Fitting an antibody to a loop on a DsrE/DsrF-like protein

A surface rich in charged side chains and exposed backbone is awkward to bind, because water already satisfies its polar groups and a binder must make up for the water it displaces. This site, on a DsrE/DsrF-like family protein from Bacteroidota, posed that problem with a short loop flanked by helices and strands bearing glutamates and lysines.

Target sequence: MKTILSTLILSFVLMSANAQKSASSMATKNENPAAYNYVVMTKKVDQLYPILLAAAHLAKEDKKQFGQFEVIICGKDIGEMTDEQKMEKHLKEAEMLGVNILACGFSLKKFDVNPEKIPGNVKIVENGILHNMELQKKGYLSLEL

Starting antibody Fv: VH: QVQLQESGPGLVKPSETLSLTCTVSGFSIGWNDLHWVRQAPGKGLEWLGVIHNDGTTTYNTPFTSRLTISVDTSKNQFSLKLSSVTAADTAVYYCARKYLSTLQHWGQGTLVTVSS VL: EIVLTQSPDFQSVTPKEKVTITCRASQSVGTDLHWYQQKPDQSPKLLIKHASTLMSGIPSRFSGSGSGTDFTLTINSLEAEDAATYYCQQNYSSLWTFGQGTKLEIK

Predicted structure:
């Protein structure tokens, strides 16, 4: 059973069963028409290093088509985001690349992390899973590590 | 390169509303905590409040009834409104960005004089 | 409200001398105490964060120490360019406060 409508998103082997959403003009109406937008979700703060390497590469490849790049951090190790020595290097590189970093509010609460200690240039979203799904509805290319 | 710049009227009449705008560049305004700080002539720094990157605000206690901080992401601007001003509100007003846990990026400041 | 009281309010200092400025908090702020320098007609500049961490580009003659309620900013060999007003600031509370400031002048 194949329900295929052409979409430039063939990196999803799972979509051959028909989770493939049409990349209609409404679904590609992110803030950068004809742009590639990315979201990466991880439970490991240390993964910021390879994620930002990938973002730097994509920015060079995509050029003017490089759109939004968001990184959502959830999970038990989220308290590492309060380590400014660790975070400063990542946040400085993310800013240079236009990459936005987010912390999952449910994780902060669950693991008793004081949100006042999260860097001011990190966005706290209540539900990181929901945020990822909402971005996918807008056509973001999604990866979970 | 991160920049913040305050703008608005330099003179405001007593009892009116002081309104200032901070225009930012070099960072995504909706992704950052943004602060207002003021300094009366010859006096110290006074923290006014913050708009957090989730849109919530915290105001210093003396200003809770008069102060509004808001953001306009489409214009890369955030603003301050202070109602019912008096001569005591004459000050240099600074906008500032919380980077990590501290105010590391500041505007140049703009003097607002409250006088009839 | 957490009140920060600096001492002294004003000090006239000879170049090359050691300067010590204190900041006392009305309740513990842990190490959430930061120091700013403000030169005339300029915006404040962060010197030291978290009581003792020197910011990049700040001369090593500046240092900070303390935790809880008692904090010290030290300038080991004052230079003419250090003439400024210095402020401590806490963000342990969601209601941020500054100290009243310490003005340093060069003799």
């Amino acid at each position: 059973m194949k329900t295929i409508l052409s979409t430039l998103i063939l990196s999803f082997v799972l979509m051959s069963a028909n989770a493939q959403k049409s990349a209609s003009s409404m679904a590609t109406k992110n803030e950068n028409p004809a742009a590639y937008n990315y979201v990466v979700m991880t439970k490991k703060v240390d993964q910021l290093y390879p994620i930002l390497l990938a973002a730097a590469h994509l920015a060079k490849e995509d050029k003017k088509q490089f759109g939004q790049f968001e990184v959502i951090i959830c999970g038990k190790d989220i308290g590492e985001m309060t380590d400014e020595q660790k975070m400063e290097k990542h946040l400085k590189e993310a800013e240079m690349l236009g990459v936005n970093i987010l912390a999952c509010g449910f994780s902060l609460k669950k693991f008793d992390v004081n949100p006042e200690k999260i860097p001011g240039n990190v966005k706290i979203v209540e539900n990181g899973i929901l945020h990822n799904m909402e971005l996918q509805k807008k056509g973001y290319l999604s990866l979970e590590l | 390169q991160v920049q913040l710049q305050e703008s608005g009227p330099g003179l405001v009449k007593p009892s009116e509303t002081l309104s200032l705008t901070c225009t930012v560049s070099g960072f995504s305004i909706g992704w950052n905590d943004l602060h207002w700080v003021r300094q009366a002539p010859g006096k110290g720094l006074e923290w006014l409040g913050v708009i957090h990157n989730d849109g919530t605000t915290t105001y210093n206690t003396p200003f809770t009834s008069r102060l509004t901080i808001s953001v306009d992401t489409s214009k890369n601007q955030f603003s301050l409104k202070l109602s019912s001003v008096t001569a005591a509100d004459t000050a240099v007003y600074y906008c500032a960005r919380k980077y990590l846990s501290t105010l590391q990026h500041w505007g140049q400041g703009t003097l607002v004089t409250v006088s009839s | 409200e957490i009140v920060l009281t600096q001492s002294p309010d004003f000090q006239s200092v000879t170049p090359k001398e050691k300067v010590t400025i204190t900041c006392r908090a009305s309740q513990s702020v842990g190490t959430d105490l930061h120091w700013y320098q403000q030169k005339p007609d300029q915006s404040p500049k962060l010197l030291i964060k978290h009581a003792s961490t020197l910011m990049s580009g700040i001369p090593s003659r500046f240092s900070g120490s303390g935790s809880g309620t008692d904090f010290t900013l030290t300038i080991n060999s004052l230079e003419a360019e250090d003439a400024a007003t210095y402020y401590c600031q806490q963000n342990y509370s969601s209601l941020w406060t500054f100290g009243q400031g310490t003005k340093l002048e060069i003799k």

Numbering runs sequentially along each chain. Antibody residues are marked heavy or light, and unmarked residues belong to the target, whose loop spans I118 to V122. All structures and binding outcomes here were computed, and none was tested by experiment. Each mutant was made from, and compared with, the working design, meaning the best variant up to that point.

The first mutant, heavy G26->K, was predicted to leave binding about the same. The glycine only grazed E95, and the lysine did no more, forming no salt bridge despite its complementary charge. The starting antibody remained the working design.

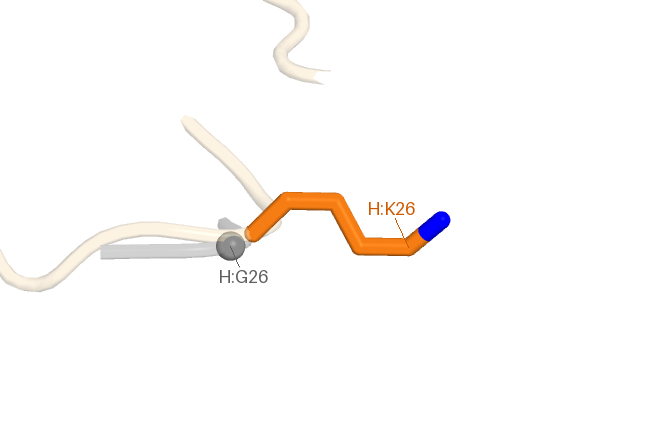
Heavy G26->K, with no target residue near enough to draw; close-ups show old side chains in gray, new ones in orange and target residues in blue. These views use one predicted model apiece and draw its polar contacts as dashes; a bond that most other predictions lack is treated as absent in the text.

Combining heavy W31->S, N32->Q and D33->Y was expected to reduce affinity sharply. Heavy W31 had rested against E70, N100, L102 and K123, heavy N32 had met N121, and heavy D33 had shared a backbone hydrogen bond with G120. The mutant could not be placed reliably on the target. Losing the broad aromatic face while adding bulk beside the loop may have spoiled the fit, though no single replacement could be blamed.

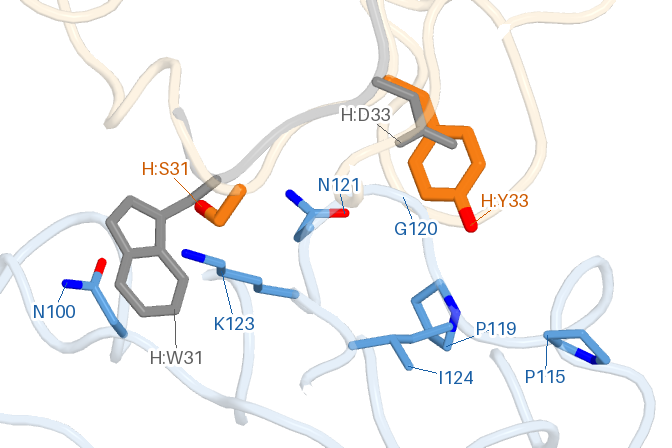
Heavy W31->S and D33->Y, with target N100, G120, N121 and K123.

Heavy H52->R with N53->S was predicted to strengthen binding. Where the histidine had only brushed E116, the longer, positively charged arginine formed a salt bridge. The serine stayed against K123 but gave up the asparagine's hydrogen bonds to the backbone of G120 and V122. The new charge pair plausibly outweighed that loss, and both replacements entered the working design.

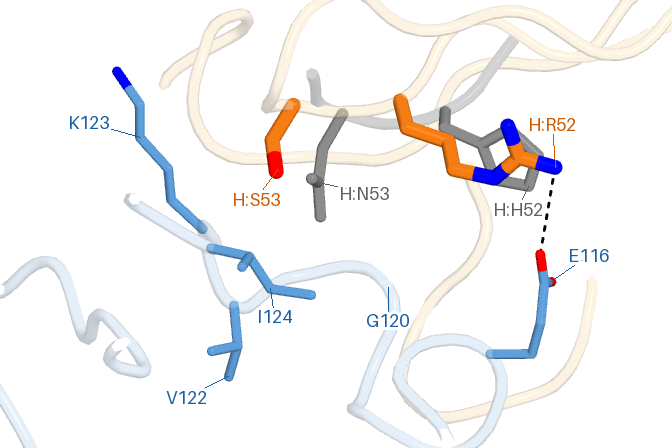
Heavy H52->R and N53->S, with target E116, G120, V122 and K123.

With heavy G30->E, expected affinity hardly moved. The glutamate turned a glancing contact with K123 into a salt bridge, but an exposed ion pair may only just repay the cost of shedding water. The glycine was kept.

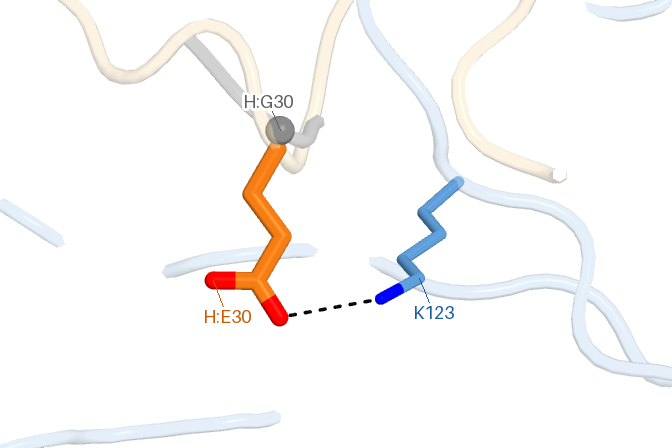
Heavy G30->E beside target K123.

Pairing heavy R52->P with Y99->N weakened predicted binding. Proline lost the salt bridge to E116 and made no lasting contact of its own. Heavy Y99 had hydrogen-bonded to the backbone of K92 and leaned on N121, whereas the shorter asparagine scarcely reached N121. Either loss could have mattered, and neither replacement was retained.

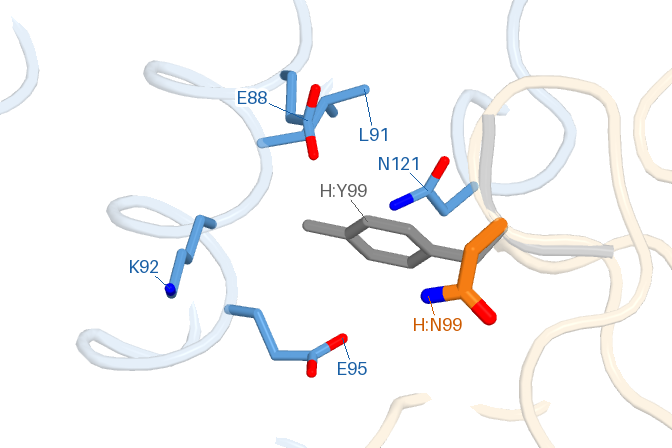
Heavy Y99->N, with target K92, E95 and N121.

A mutant carrying heavy S28->T and N32->K was expected to reduce affinity greatly. Threonine dropped the serine's hydrogen bond to N100, while lysine lay against N121 as the asparagine had. Elsewhere, heavy W31 lost contact with E70 and heavy S101 lost its backbone hydrogen bond to E84, although heavy K98 gained a bond to the backbone of E116. These scattered changes suggested a shift across the interface, and the pair was set aside.

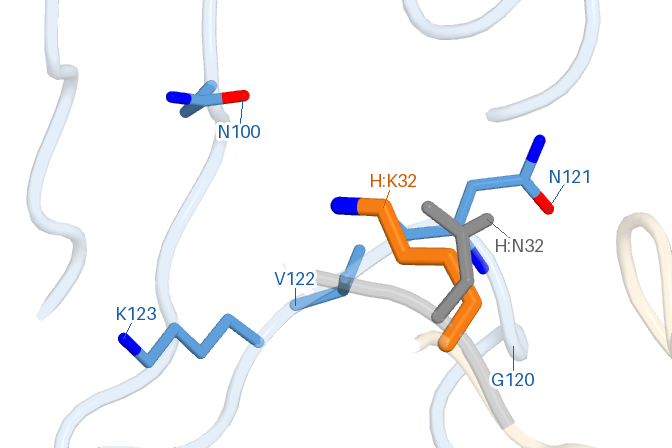
Heavy N32->K, with target N100, G120 and N121.

Heavy S53->Y and Y99->M, together with light D32->S, were predicted to weaken binding severely. The replacements removed the serine that touched K123, the tyrosine that reached K92 and N121, and the aspartate that paired with K117. No dependable model of the complex emerged, so the new contacts were unknown and the working design stood.

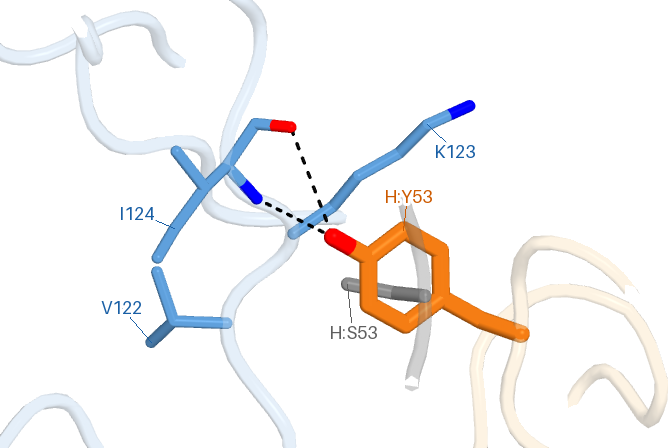
Heavy S53->Y, with target V122, K123 and I124.

On its own, heavy W31->Y was expected to enhance affinity. Tyrosine preserved the tryptophan's packing against E70, N100, L102 and K123, gave up I101, and added a hydrogen bond to E70. An aromatic ring tipped with a hydroxyl appeared to suit a patch where a carboxylate borders nonpolar surface. This mutant became the working design.

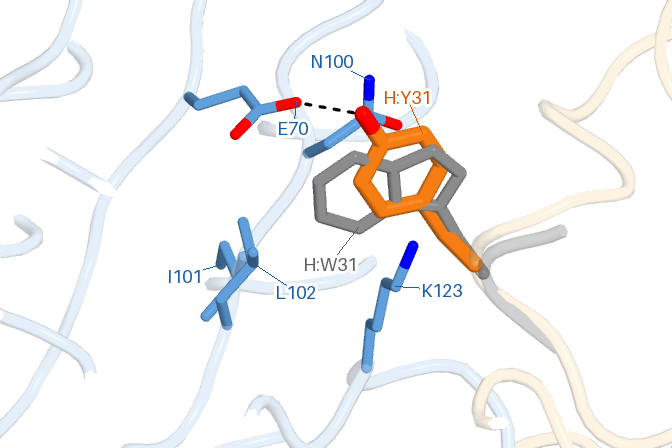
Heavy W31->Y, with target E70, N100, L102 and K123.

Predicted binding was essentially unchanged by heavy Y99->M. Methionine lost the hydrogen bond to the backbone of K92 but still lay against N121, and neighboring heavy L100 picked up a contact with L91. The hydrogen bond therefore seemed dispensable as long as the packing survived. The working design kept its tyrosine.

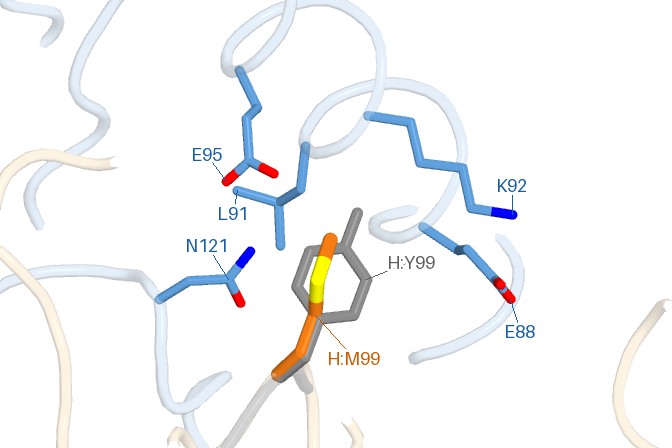
Heavy Y99->M, with target L91, K92 and N121.

Introducing heavy S53->W and L100->Y brought a steep fall in expected affinity. The serine had touched K123, while the leucine had nestled among E84, M87, E88 and P119, its backbone hydrogen-bonded to G120 and N121. The mutant's position on the target was too uncertain to interpret. Larger rings may have crowded either side of the loop, and neither was carried forward.

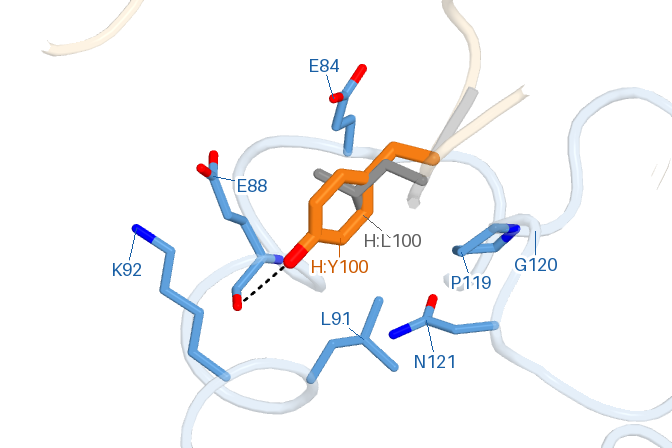
Heavy L100->Y, with target E84, E88, P119 and N121.

Together, heavy N32->T, R52->K and R97->Q were predicted to weaken binding greatly. Threonine held on to N121 and added a hydrogen bond to the backbone of G120, and lysine preserved the salt bridge to E116. Neutral glutamine, however, lost the bridge to E95 and merely skimmed N121, while heavy S28 lost its bond to N100. The missing charge pair was a likely cause, though it was not tested alone. All three replacements were dropped.

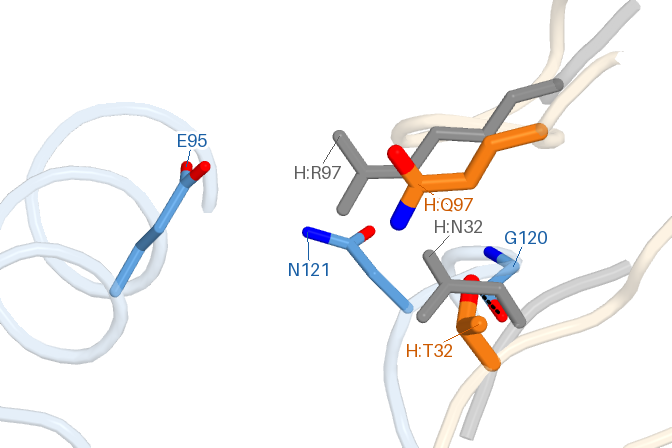
Heavy N32->T and R97->Q, with target E95, G120 and N121.

For heavy Y31->S and S101->R plus light K49->Y, the prediction was much weaker binding. Serine made only faint contact where the ring had packed. Arginine gave up heavy S101's hydrogen bonds to E84 and brought a positive charge close to K117, while light Y49 could not replace the lysine's salt bridges to E84 and E88. Heavy S53 gained a bond to the backbone of I124, but other contacts with N100, K92 and M87 disappeared. Both shape and charge seemed less well matched, and the mutant was discarded.

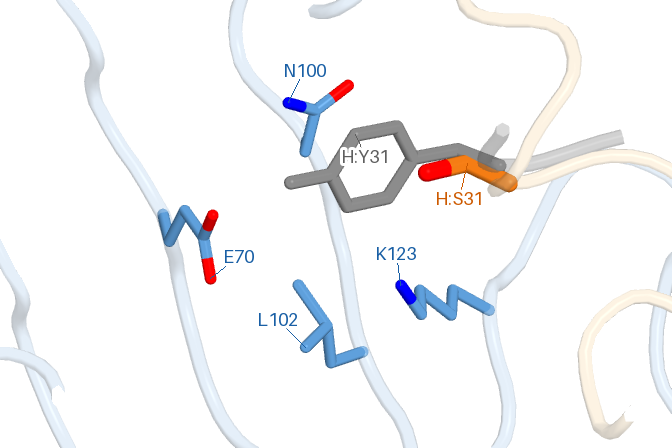
Heavy Y31->S, with target E70, N100, L102 and K123.

Heavy Y31->W alongside D33->H was expected to reduce affinity by a wide margin. Tryptophan kept the packing but forfeited the hydrogen bond to E70. Histidine reproduced the aspartate's contacts with G120, and heavy L100 slipped away from M87. The direction agreed with the earlier preference for tyrosine, but the contacts did not fully explain the size of the drop. The working design was unchanged.

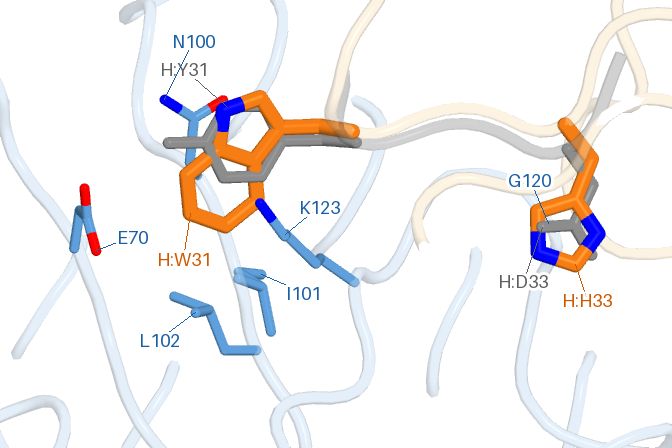
Heavy Y31->W and D33->H, with target E70, L102, G120 and K123.

The combination of heavy I29->V, S53->N and K98->R was predicted to strengthen binding. Valine, like isoleucine, had no persistent target contact. The restored asparagine kept the serine's packing against K123, bonded to that residue through its own backbone, and hydrogen-bonded to the backbone of G120, V122 and I124. Arginine stayed against G120 and added bonds to the backbone of E116 and I118. Heavy G30 also gained a backbone bond to K123, while heavy S28 lost its bond to N100. Amide and guanidinium groups are good partners for exposed backbone, which may explain the gain, and all three replacements joined the working design.

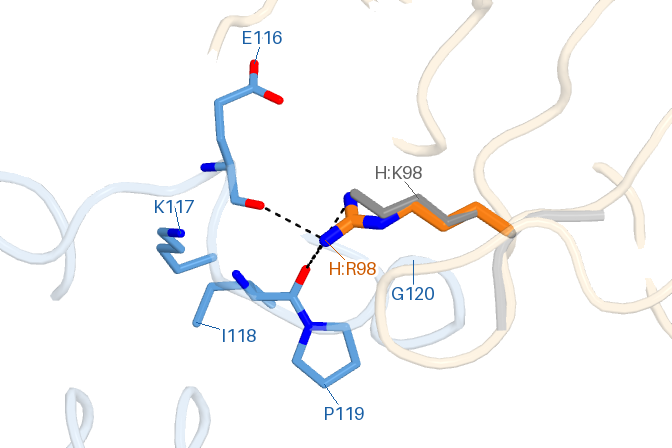
Heavy K98->R, with target E116, I118 and G120.

With heavy G30->S, Y31->W and N53->Y, expected affinity fell far below that of the working design. Serine maintained the backbone bond to K123, but tryptophan lost E70. Tyrosine at heavy 53 still met K123 and I124, without the asparagine's bonds to G120 and V122. Heavy D33's packing against G120 and heavy R52's salt bridge to E116 also vanished, suggesting that the added bulk displaced the antibody. None of these replacements was kept.

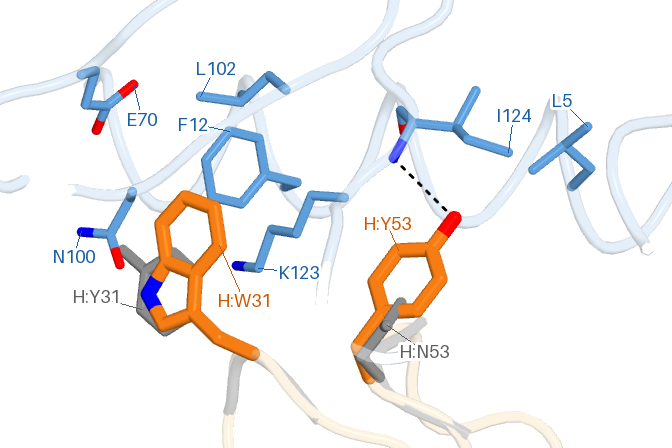
Heavy Y31->W and N53->Y, with the old binder laid onto the new pose near target E70, N100, K123 and I124.

The best design overall thus differed from the start by heavy I29->V, W31->Y, H52->R and K98->R, with heavy 53 back at its initial asparagine. Its interface was modelled with confidence, and it was predicted to bind far more strongly than the starting antibody.

Final antibody Fv: VH: QVQLQESGPGLVKPSETLSLTCTVSGFSVGYNDLHWVRQAPGKGLEWLGVIRNDGTTTYNTPFTSRLTISVDTSKNQFSLKLSSVTAADTAVYYCARRYLSTLQHWGQGTLVTVSS VL: EIVLTQSPDFQSVTPKEKVTITCRASQSVGTDLHWYQQKPDQSPKLLIKHASTLMSGIPSRFSGSGSGTDFTLTINSLEAEDAATYYCQQNYSSLWTFGQGTKLEIK

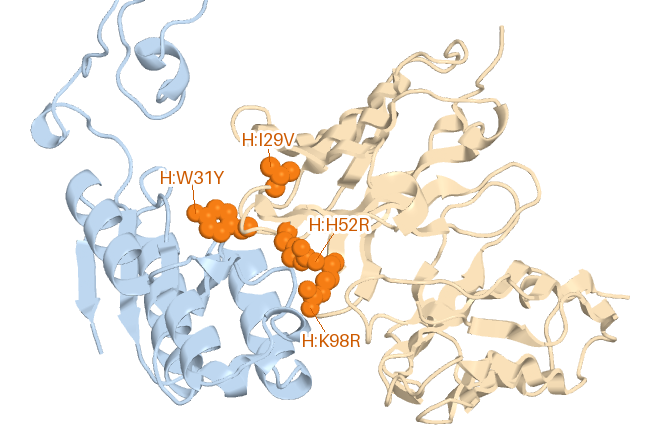
The whole final complex, with the target in pale blue, the binder in pale orange and side chains that differ from the start as orange spheres.

Taken together, the predictions favored a binder that hydrogen-bonded to the backbone in and around the target's loop. Heavy N53 and R98 did so with polar side chains, and heavy D33 and L100 with their own backbones, the leucine also fitting between P119 and the nearby helix. Heavy 31 did best with tyrosine, which offered both a ring for packing and a hydroxyl for E70. Against N121, heavy 32 stayed a compact asparagine, while heavy 99 accepted tyrosine or methionine.

Around that center, the favored designs matched the target's charges: heavy R52 with E116, heavy R97 with E95, light D32 with K117, and light K49 with E84 and E88, supported by hydrogen bonds from heavy S101 and light H50 to E84. Extra charges at heavy 26 or 30 brought no predicted benefit. The warnings came from combined replacements and so were less certain for any one position, but they argued against a small residue at heavy 31, bulky rings at heavy 33, 53 or 100, a positive charge beside K117, and the removal of established salt bridges.